# One Nanobody, One Protein Surface: Questions at the Interface

A single aromatic side chain sits in the target site we study here, on a strand, with leucines and alanines nearby and charged residues among the surrounding loops and helices. What should a binder place against such a surface? The target is a ribosomal protein of the L7Ae/L30e/S12e/Gadd45 family from Eubacteriales, and the binder is a nanobody, which reaches its target mainly through three loops, CDR1, CDR2 and CDR3.

Target sequence: MDNRLLSLLGIARRAGKLCLGSDAVQETALKGGCPLILFASDLSPRTARTVLAAAAKGNVETATLRENMDEIGCAIGKRTGVIAVNDKGFAKKLLALNAED

Starting binder sequence: QVQLVESGGGLVQAGDSLRLSCAASGRTSFLLITAWFRQAPGKEREFVAAIVLLDGSTYYADSVRGRFTISKDNAKNTVNLRMNSLKSEDTAIYYCAAITTGPLSGLVEPESYKYWGQGTQVTVSS

The predicted pose of the binder on its target:
């Protein structure tokens, strides 16, 4: 089964439009924000709370993916539970794909 | 395709407790916030309580704070609203709602929610 969201995420990674990992994403959210922060479905509640606090302070939109950290890792080459999308175009498309059934 | 079904409504007396449940089915792993709203006859739908599913954070309208508790049950895939010390002013249709995206500042706005249940009636008599 093709996963259009993970494919697009891979393209965004190669385009240099992703910031990966809890610490880096929190810094991005606090220093000017970004269009979108994505969470893996299996992200720990403690990490989620910390990143959500930074996203709220930066007024950054968030979404939780259906995919877990392992699936994300296979798609983008690095296992992570937290991704900032630093491009409005990719963010809009990723949100649309995540909303599809 | 997320489906939400409320249960637990009914007729009770003032001072009683009642527990509402919201069962979610379909692709629920992408839901960010589940909330309860209510609508009394002739009034606008108003925010009651919300839970952020990822970290368990909860939020309450001032009118219910201290009396109502929202919680999640991961085993049953439900979000519950325990309503204590019910008042006649709590009489309304209670709706479960859910969203997948958005800043947390939008959690009190009905317009932010994509998925809605059909509602369950709660009637509190004096």
């Amino acid at each position: 089964m093709d996963n259009r969201l993970l494919s697009l995420l891979g393209i965004a990674r190669r385009a240099g439009k992703l910031c990966l990992g809890s610490d880096a994403v929190q810094e991005t959210a606090l220093k000017g924000g970004c269009p979108l922060i994505l969470f893996a479905s299996d992200l720990s509640p403690r990490t989620a709370r910390t990143v959500l606090a930074a996203a709220a302070k930066g007024n950054v939109e968030t979404a939780t993916l259906r995919e877990n950290m392992d699936e994300i890792g296979c798609a983008i080459g690095k296992r992570t539970g937290v991704i900032a999308v630093n491009d409005k175009g990719f963010a809009k498309k990723l949100l649309a794909l995540n909303a599809e059934d | 395709q997320v489906q939400l079904v409320e249960s637990g409504g009914g007729l009770v007396q003032a001072g009683d407790s009642l527990r509402l449940s919201c069962a979610a089915s379909g692709r629920t792993s992408f839901l960010l916030i589940t909330a309860w709203f209510r609508q009394a006859p002739g009034k606008e739908r108003e925010f009651v309580a919300a839970i952020v599913l990822l970290d368990g954070s909860t939020y309450y309208a001032d009118s219910v704070r201290g009396r109502f508790t929202i919680s999640k049950d991961n085993a049953k895939n439900t979000v519950n609203l325990r309503m204590n010390s019910l008042k006649s002013e709590d009489t309304a249709i209670y709706y479960c709602a859910a969203i997948t995206t958005g800043p947390l500042s939008g959690l009190v706005e009905p317009e932010s929610y994509k998925y809605w249940g059909q509602g369950t009636q709660v009637t509190v008599s004096s």

The aromatic residue is the target's F39. Around it lie L36 and L43, the helix residues A48 and L52, and the strand residues T62, A63 and T64. R49, E61 and R66 bring charge. Binder residues are numbered sequentially along the chain shown, not by an antibody scheme.

Every gain, loss or tie described below is a computed estimate, as are the structures; none of it has been measured. The starting binder has no dependable modelled placement on the target. It serves as the first reference, and each variant is compared with the reference of its moment.

## 1. F30→D

Q: Sort the CDR1 swap F30→D into one of three bins: predicted stronger binder, weaker binder, or no change.

A: Weaker binder, by prediction, so the starting design remains the reference. The swap replaces a large aromatic side chain with a small, negatively charged one. Neither version has a dependable placement on the target, so no contacts can explain the drop. We note the result and leave its cause open.

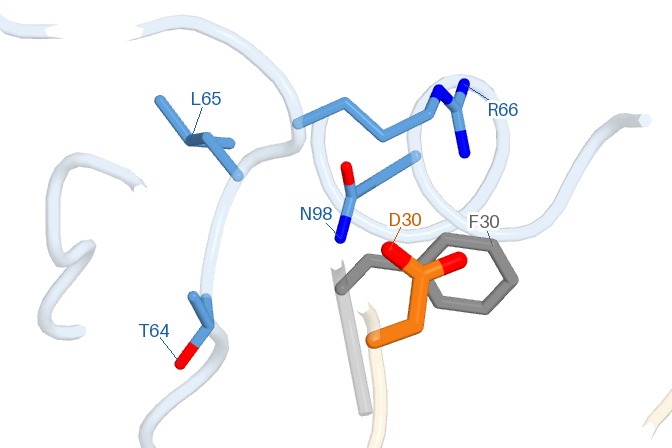
Close-up of F30→D near target residues T64, L65, R66 and N98, with the old side chain in gray, the new one in orange and the target's residues in blue. The close-ups each come from a single predicted structure, whose polar contacts are dashed; a bond that most other predictions lack is treated as absent in the text.

## 2. L54→I

Q: What is L54→I, in CDR2, predicted to do to the binder's affinity for the target?

A: It raises it, and the variant becomes the reference. L54 has no reliable contacts to compare, but I54 is modelled against the target's F39, L43 and A48, all nonpolar. Leucine and isoleucine are equally greasy and differ only in shape, so the likely inference is that the branched side chain suits this patch better.

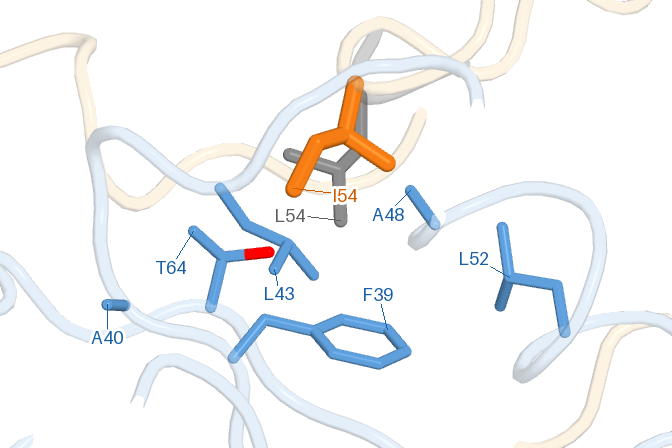
Close-up of L54→I with target residues F39, A40, L43, A48, L52 and T64.

## 3. L31→G

Q: Explain how L31→G, in CDR1, is predicted to change binding to the target.

A: It erodes binding, according to the prediction, and the reference keeps L31. In the reference, L31 only grazes the target's T64; with G31, no trustworthy placement remains. Glycine removes the whole nonpolar side chain, which may matter, but so faint a contact does not fully account for the loss.

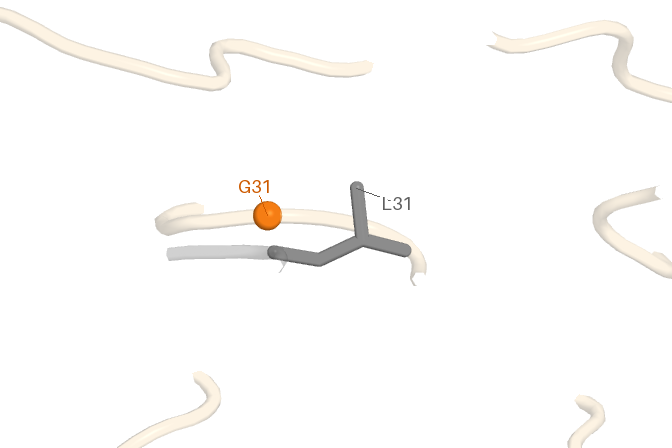
Close-up of L31→G, where no target residue is close enough to be drawn.

## 4. G102→Q

Q: Sort G102→Q, in CDR3, into a bin: predicted stronger, weaker, or unchanged.

A: Much weaker, by prediction; the reference stands. G102 lines up with the target's strand residue T62 through a hydrogen bond between the two backbones. With Q102, the model no longer gives a reliable placement. Glycine has no side chain, so a plausible reading is that glutamine's bulk does not fit where the two chains run this close.

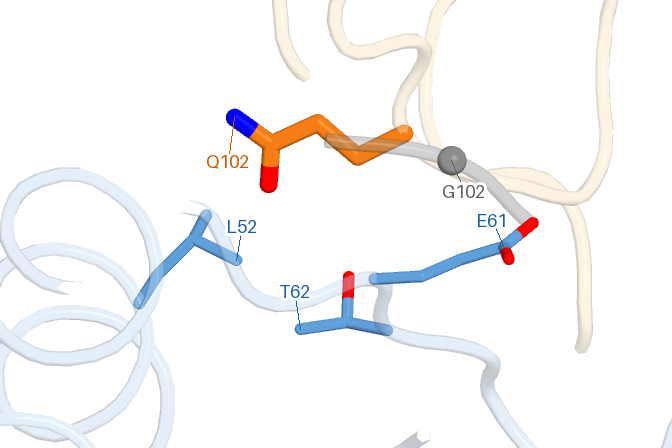
Close-up of G102→Q with target residues L52, E61 and T62.

## 5. I54→Y

Q: What is I54→Y predicted to do to affinity, now that the reference carries isoleucine in CDR2?

A: It lowers it by a large margin, so I54 stays. The isoleucine rests against the target's F39, L43 and A48. The tyrosine variant has no dependable placement, and those contacts cannot be counted on. Tyrosine is much larger and carries a polar hydroxyl, so it is probably too big for the space that isoleucine fills.

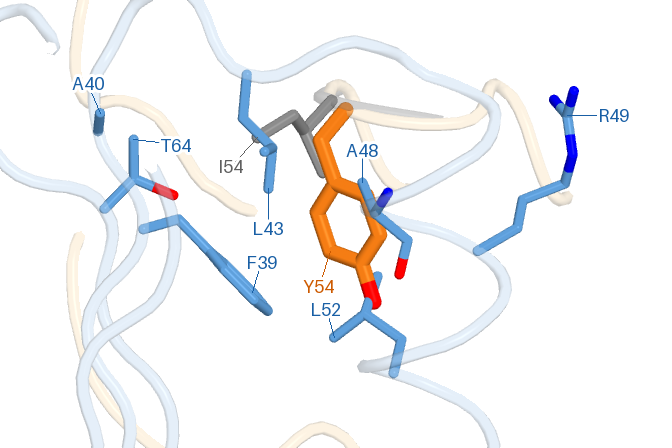
Close-up of I54→Y, the variant laid onto the earlier design's pose, with target residues F39, A40, L43, A48, R49, L52 and T64.

## 6. L104→S

Q: Explain briefly how L104→S, in CDR3, is predicted to alter binding.

A: It weakens binding severely in the prediction, and the reference is unchanged. L104 lightly meets two nonpolar helix residues of the target, L52 and A56. With S104, the modelled placement is no longer reliable. Serine is small and polar, a poor match for greasy neighbors, though the size of the loss exceeds what such light contacts would suggest.

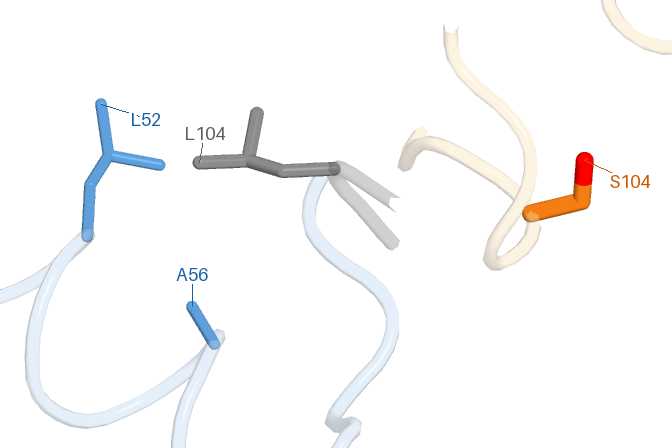
Close-up of L104→S, the variant laid onto the earlier design's pose, with target residues L52 and A56.

## 7. L32→F

Q: Which bin suits L32→F, in CDR1: predicted stronger binder, weaker binder, or no change?

A: Stronger, and by a wide predicted margin; this variant is the new reference. L32 merely skims the target's T62 and T64, whereas F32 settles against F39, L52, T62 and A63. There are costs: I54 gives up L43, and the binder's T101 loses its hydrogen bond to T62's backbone and its contact with A63. The broad aromatic ring probably repays them by covering more nonpolar surface.

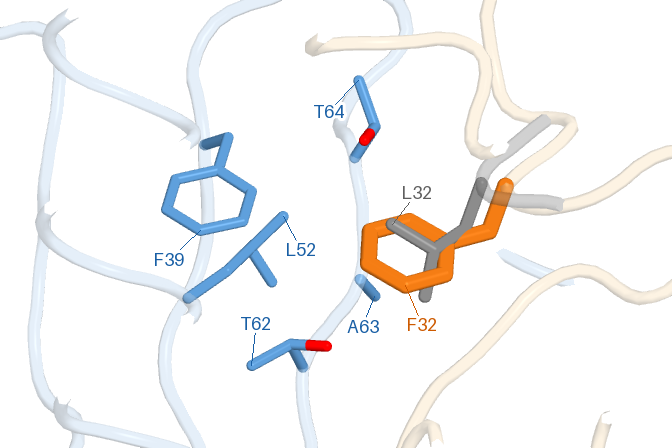
Close-up of L32→F with target residues F39, L52, T62, A63 and T64.

## 8. D55→P

Q: What is D55→P, in CDR2, predicted to do to the binder's affinity?

A: It lowers it, and D55 stays in the reference. This is a useful warning about counting contacts. D55 lies against the target's A48, R49 and L52; P55 keeps all three and adds P45. Elsewhere V52, T101 and P103 gain contacts too. Yet F32 loses F39 and I54 loses A48, and a weaker hold on that nonpolar patch may be what tips the prediction.

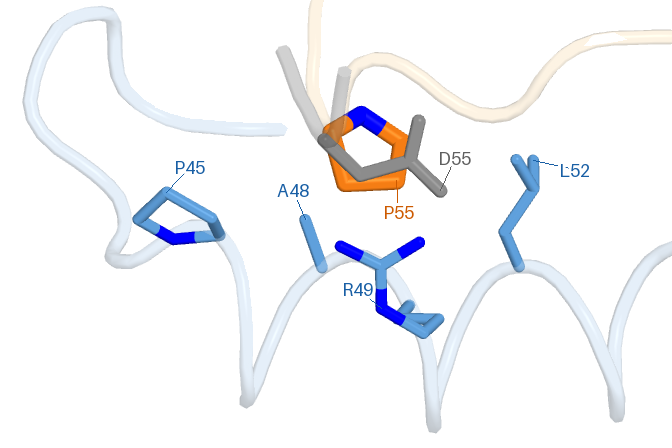
Close-up of D55→P with target residues P45, A48, R49 and L52.

## 9. D55→A

Q: How is D55→A, at the same CDR2 position, predicted to change binding?

A: It improves binding, by prediction, and A55 enters the reference. The alanine gives up L52 but still touches the target's A48 and R49, and its backbone now forms a hydrogen bond to R49. In CDR3, T101 regains its bond to T62's backbone and P103 meets N59. Losing an acid beside an arginine might sound costly, but a small nonpolar residue apparently sits more comfortably against this helix.

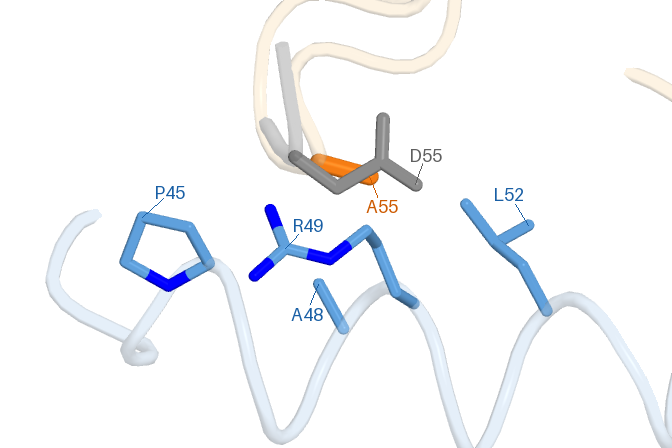
Close-up of D55→A with target residues P45, A48, R49 and L52.

## 10. F32→Y

Q: Sort F32→Y, in CDR1, by prediction: stronger, weaker, or no change?

A: Weaker, as predicted, so F32 remains. Y32 keeps the target contacts F39, T62 and A63 and even adds a hydrogen bond to T62, while T101 picks up L95. The contacts alone therefore do not explain the result. One possible reason is that the added hydroxyl is costly to bury among nonpolar neighbors.

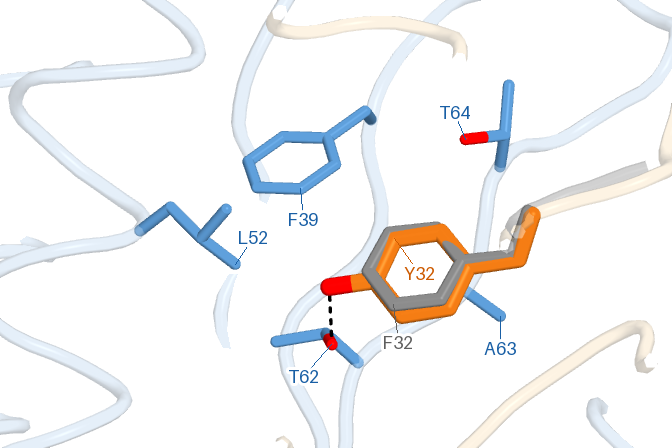
Close-up of F32→Y with target residues F39, L52, T62, A63 and T64.

## 11. F30→Q

Q: What is F30→Q predicted to do to affinity, back at the CDR1 position of the first question?

A: It lowers it, and the reference holds on to F30. That phenylalanine now has a modelled partner, lying against the target's R66. Q30 finds no lasting contact with the target at all. Glutamine is polar and flexible, and here it seems to give up the aromatic contact without gaining a replacement.

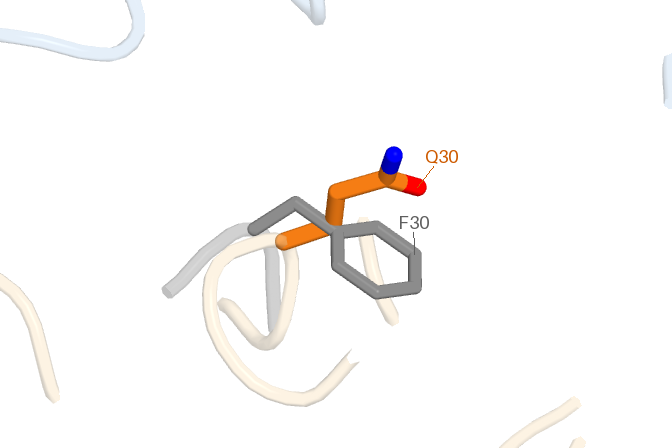
Close-up of F30→Q, the old binder laid onto the new pose, with no target residue close enough to be drawn.

## 12. S105→T

Q: Explain how S105→T, in CDR3, is predicted to affect binding.

A: It leaves binding essentially as it is in the prediction, and S105 stays in the reference. Both residues only brush the target's N59. Serine and threonine share a hydroxyl and differ by one methyl group, so a tie is unsurprising.

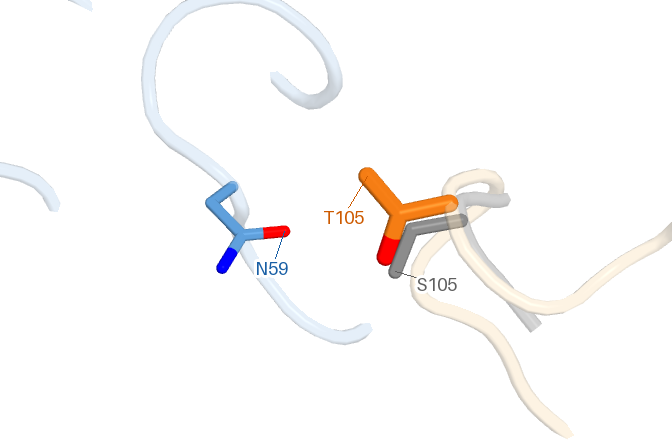
Close-up of S105→T with target residue N59.

## 13. P103→K

Q: Into which bin does P103→K, in CDR3, fall: predicted stronger, weaker, or no change?

A: Stronger, by prediction, and K103 joins the reference. The residue's own partners do not change: proline and lysine both lie against the target's N59 and E61. What differs is the charge, since lysine is positive and E61 negative, and this attraction is the likely benefit. Nearby, T101 also gains A63 and L95, and L104 gains A56.

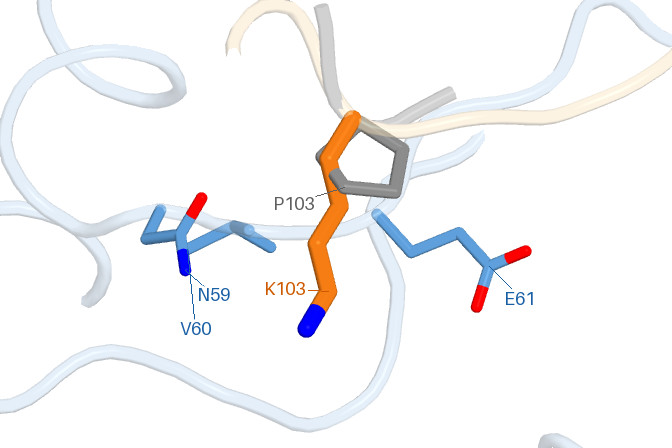
Close-up of P103→K with target residues N59, V60 and E61.

## 14. V52→I

Q: What is V52→I, in CDR2, predicted to do to the binder's affinity?

A: Nothing meaningful; predicted affinity holds steady, and V52 stays. Here two residues share a number: the binder's residue 52 rests against the target's L52, before and after the swap. Valine and isoleucine are both branched and nonpolar, and the extra carbon appears to bring no advantage.

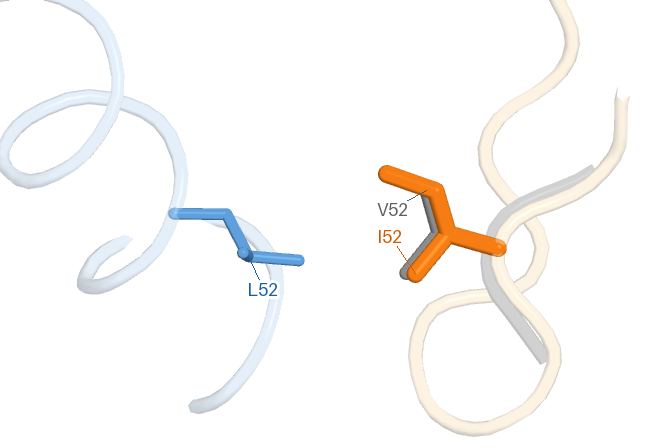
Close-up of V52→I with target residue L52.

## 15. S29→G

Q: Explain how S29→G, in CDR1, is predicted to change binding.

A: It makes no real difference to predicted binding, so the reference keeps S29. Serine lightly touches the target's T64, L65 and R66, while G29 reaches only L65, and faintly. Contacts this slight probably contribute little, so trimming them costs little.

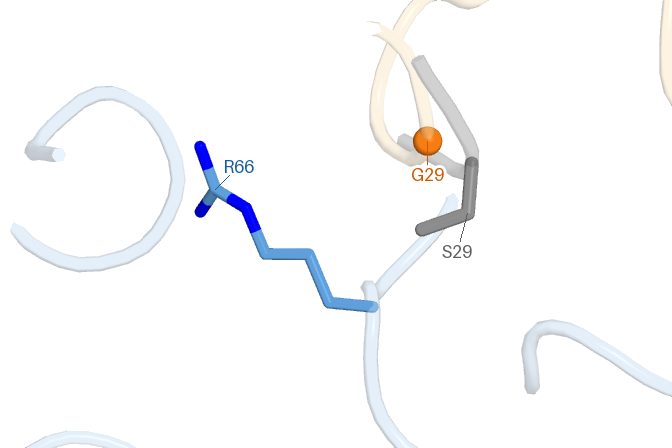
Close-up of S29→G with target residue R66.

## 16. F30→N

Q: Sort F30→N, in CDR1, into a bin: predicted stronger binder, weaker binder, or no change.

A: Stronger, by prediction, and N30 becomes part of the reference. F30 touches only the target's R66. N30 lies against L65 and R66 and also forms hydrogen bonds to N98, both to its side chain and to its backbone. F32 regains F39 as well. Asparagine is compact, polar and uncharged, which seems to suit this polar corner where the longer glutamine finds no partner.

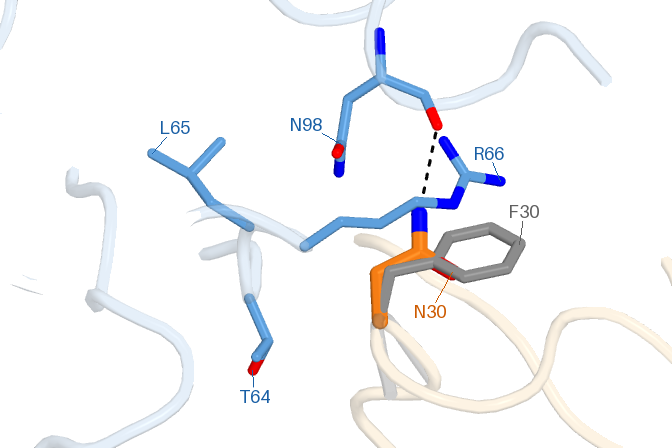
Close-up of F30→N with target residues T64, L65, R66 and N98.

## The design that remains

The overall best is this last variant, which carries N30, F32, I54, A55 and K103. It is predicted to bind far more strongly than the starting design, and it has a confident modelled interface.

Final binder sequence: QVQLVESGGGLVQAGDSLRLSCAASGRTSNLFITAWFRQAPGKEREFVAAIVLIAGSTYYADSVRGRFTISKDNAKNTVNLRMNSLKSEDTAIYYCAAITTGKLSGLVEPESYKYWGQGTQVTVSS

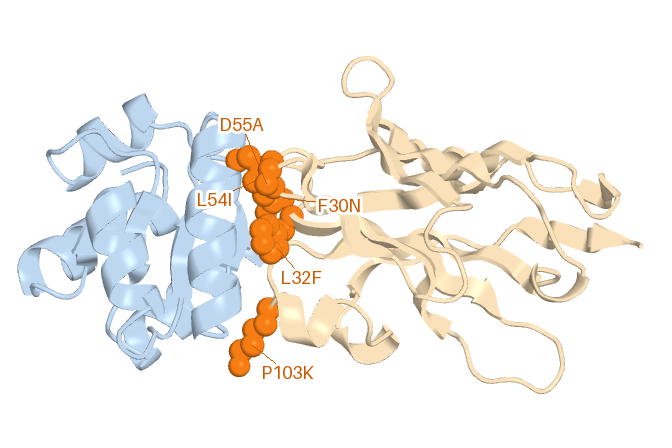
The whole final complex, with the target pale blue, the binder pale orange and the side chains that differ from the start shown as orange spheres.

## What this target wants from a binder

The predictions favor a nonpolar center. Position 32 wants a phenylalanine against the target's F39, L52, T62 and A63; leucine covers less, and tyrosine's hydroxyl does not help. Position 54 wants isoleucine beside F39 and A48, with tyrosine strongly disfavored. Position 104 favors leucine over serine against L52 and A56, and position 52 accepts valine or isoleucine equally.

Along the strand, they favor keeping glycine at 102, where backbone meets backbone at T62. Its neighbor T101 bonds to E61 and to T62's backbone in the final model, but no swap tests it.

At the rim, the chemistry becomes more specific. Position 103 benefits from a positive charge near E61. Position 55 favors small alanine over aspartate or proline beside A48 and R49. Position 30 favors asparagine, which reaches N98; glutamine fares worse than phenylalanine, and so does aspartate, though that was seen only in the starting design, without a reliable placement. Positions 29 and 105 tolerate the small changes tried. Leucine is preferred to glycine at 31, for reasons the contacts leave unclear.

What to avoid, then, is excess bulk at 54 and 102, polar groups facing the nonpolar center, and judging a swap by its number of contacts. One question stays open: the binder's R27 sits close to the target's R66, like charge near like charge, and no variant examines it.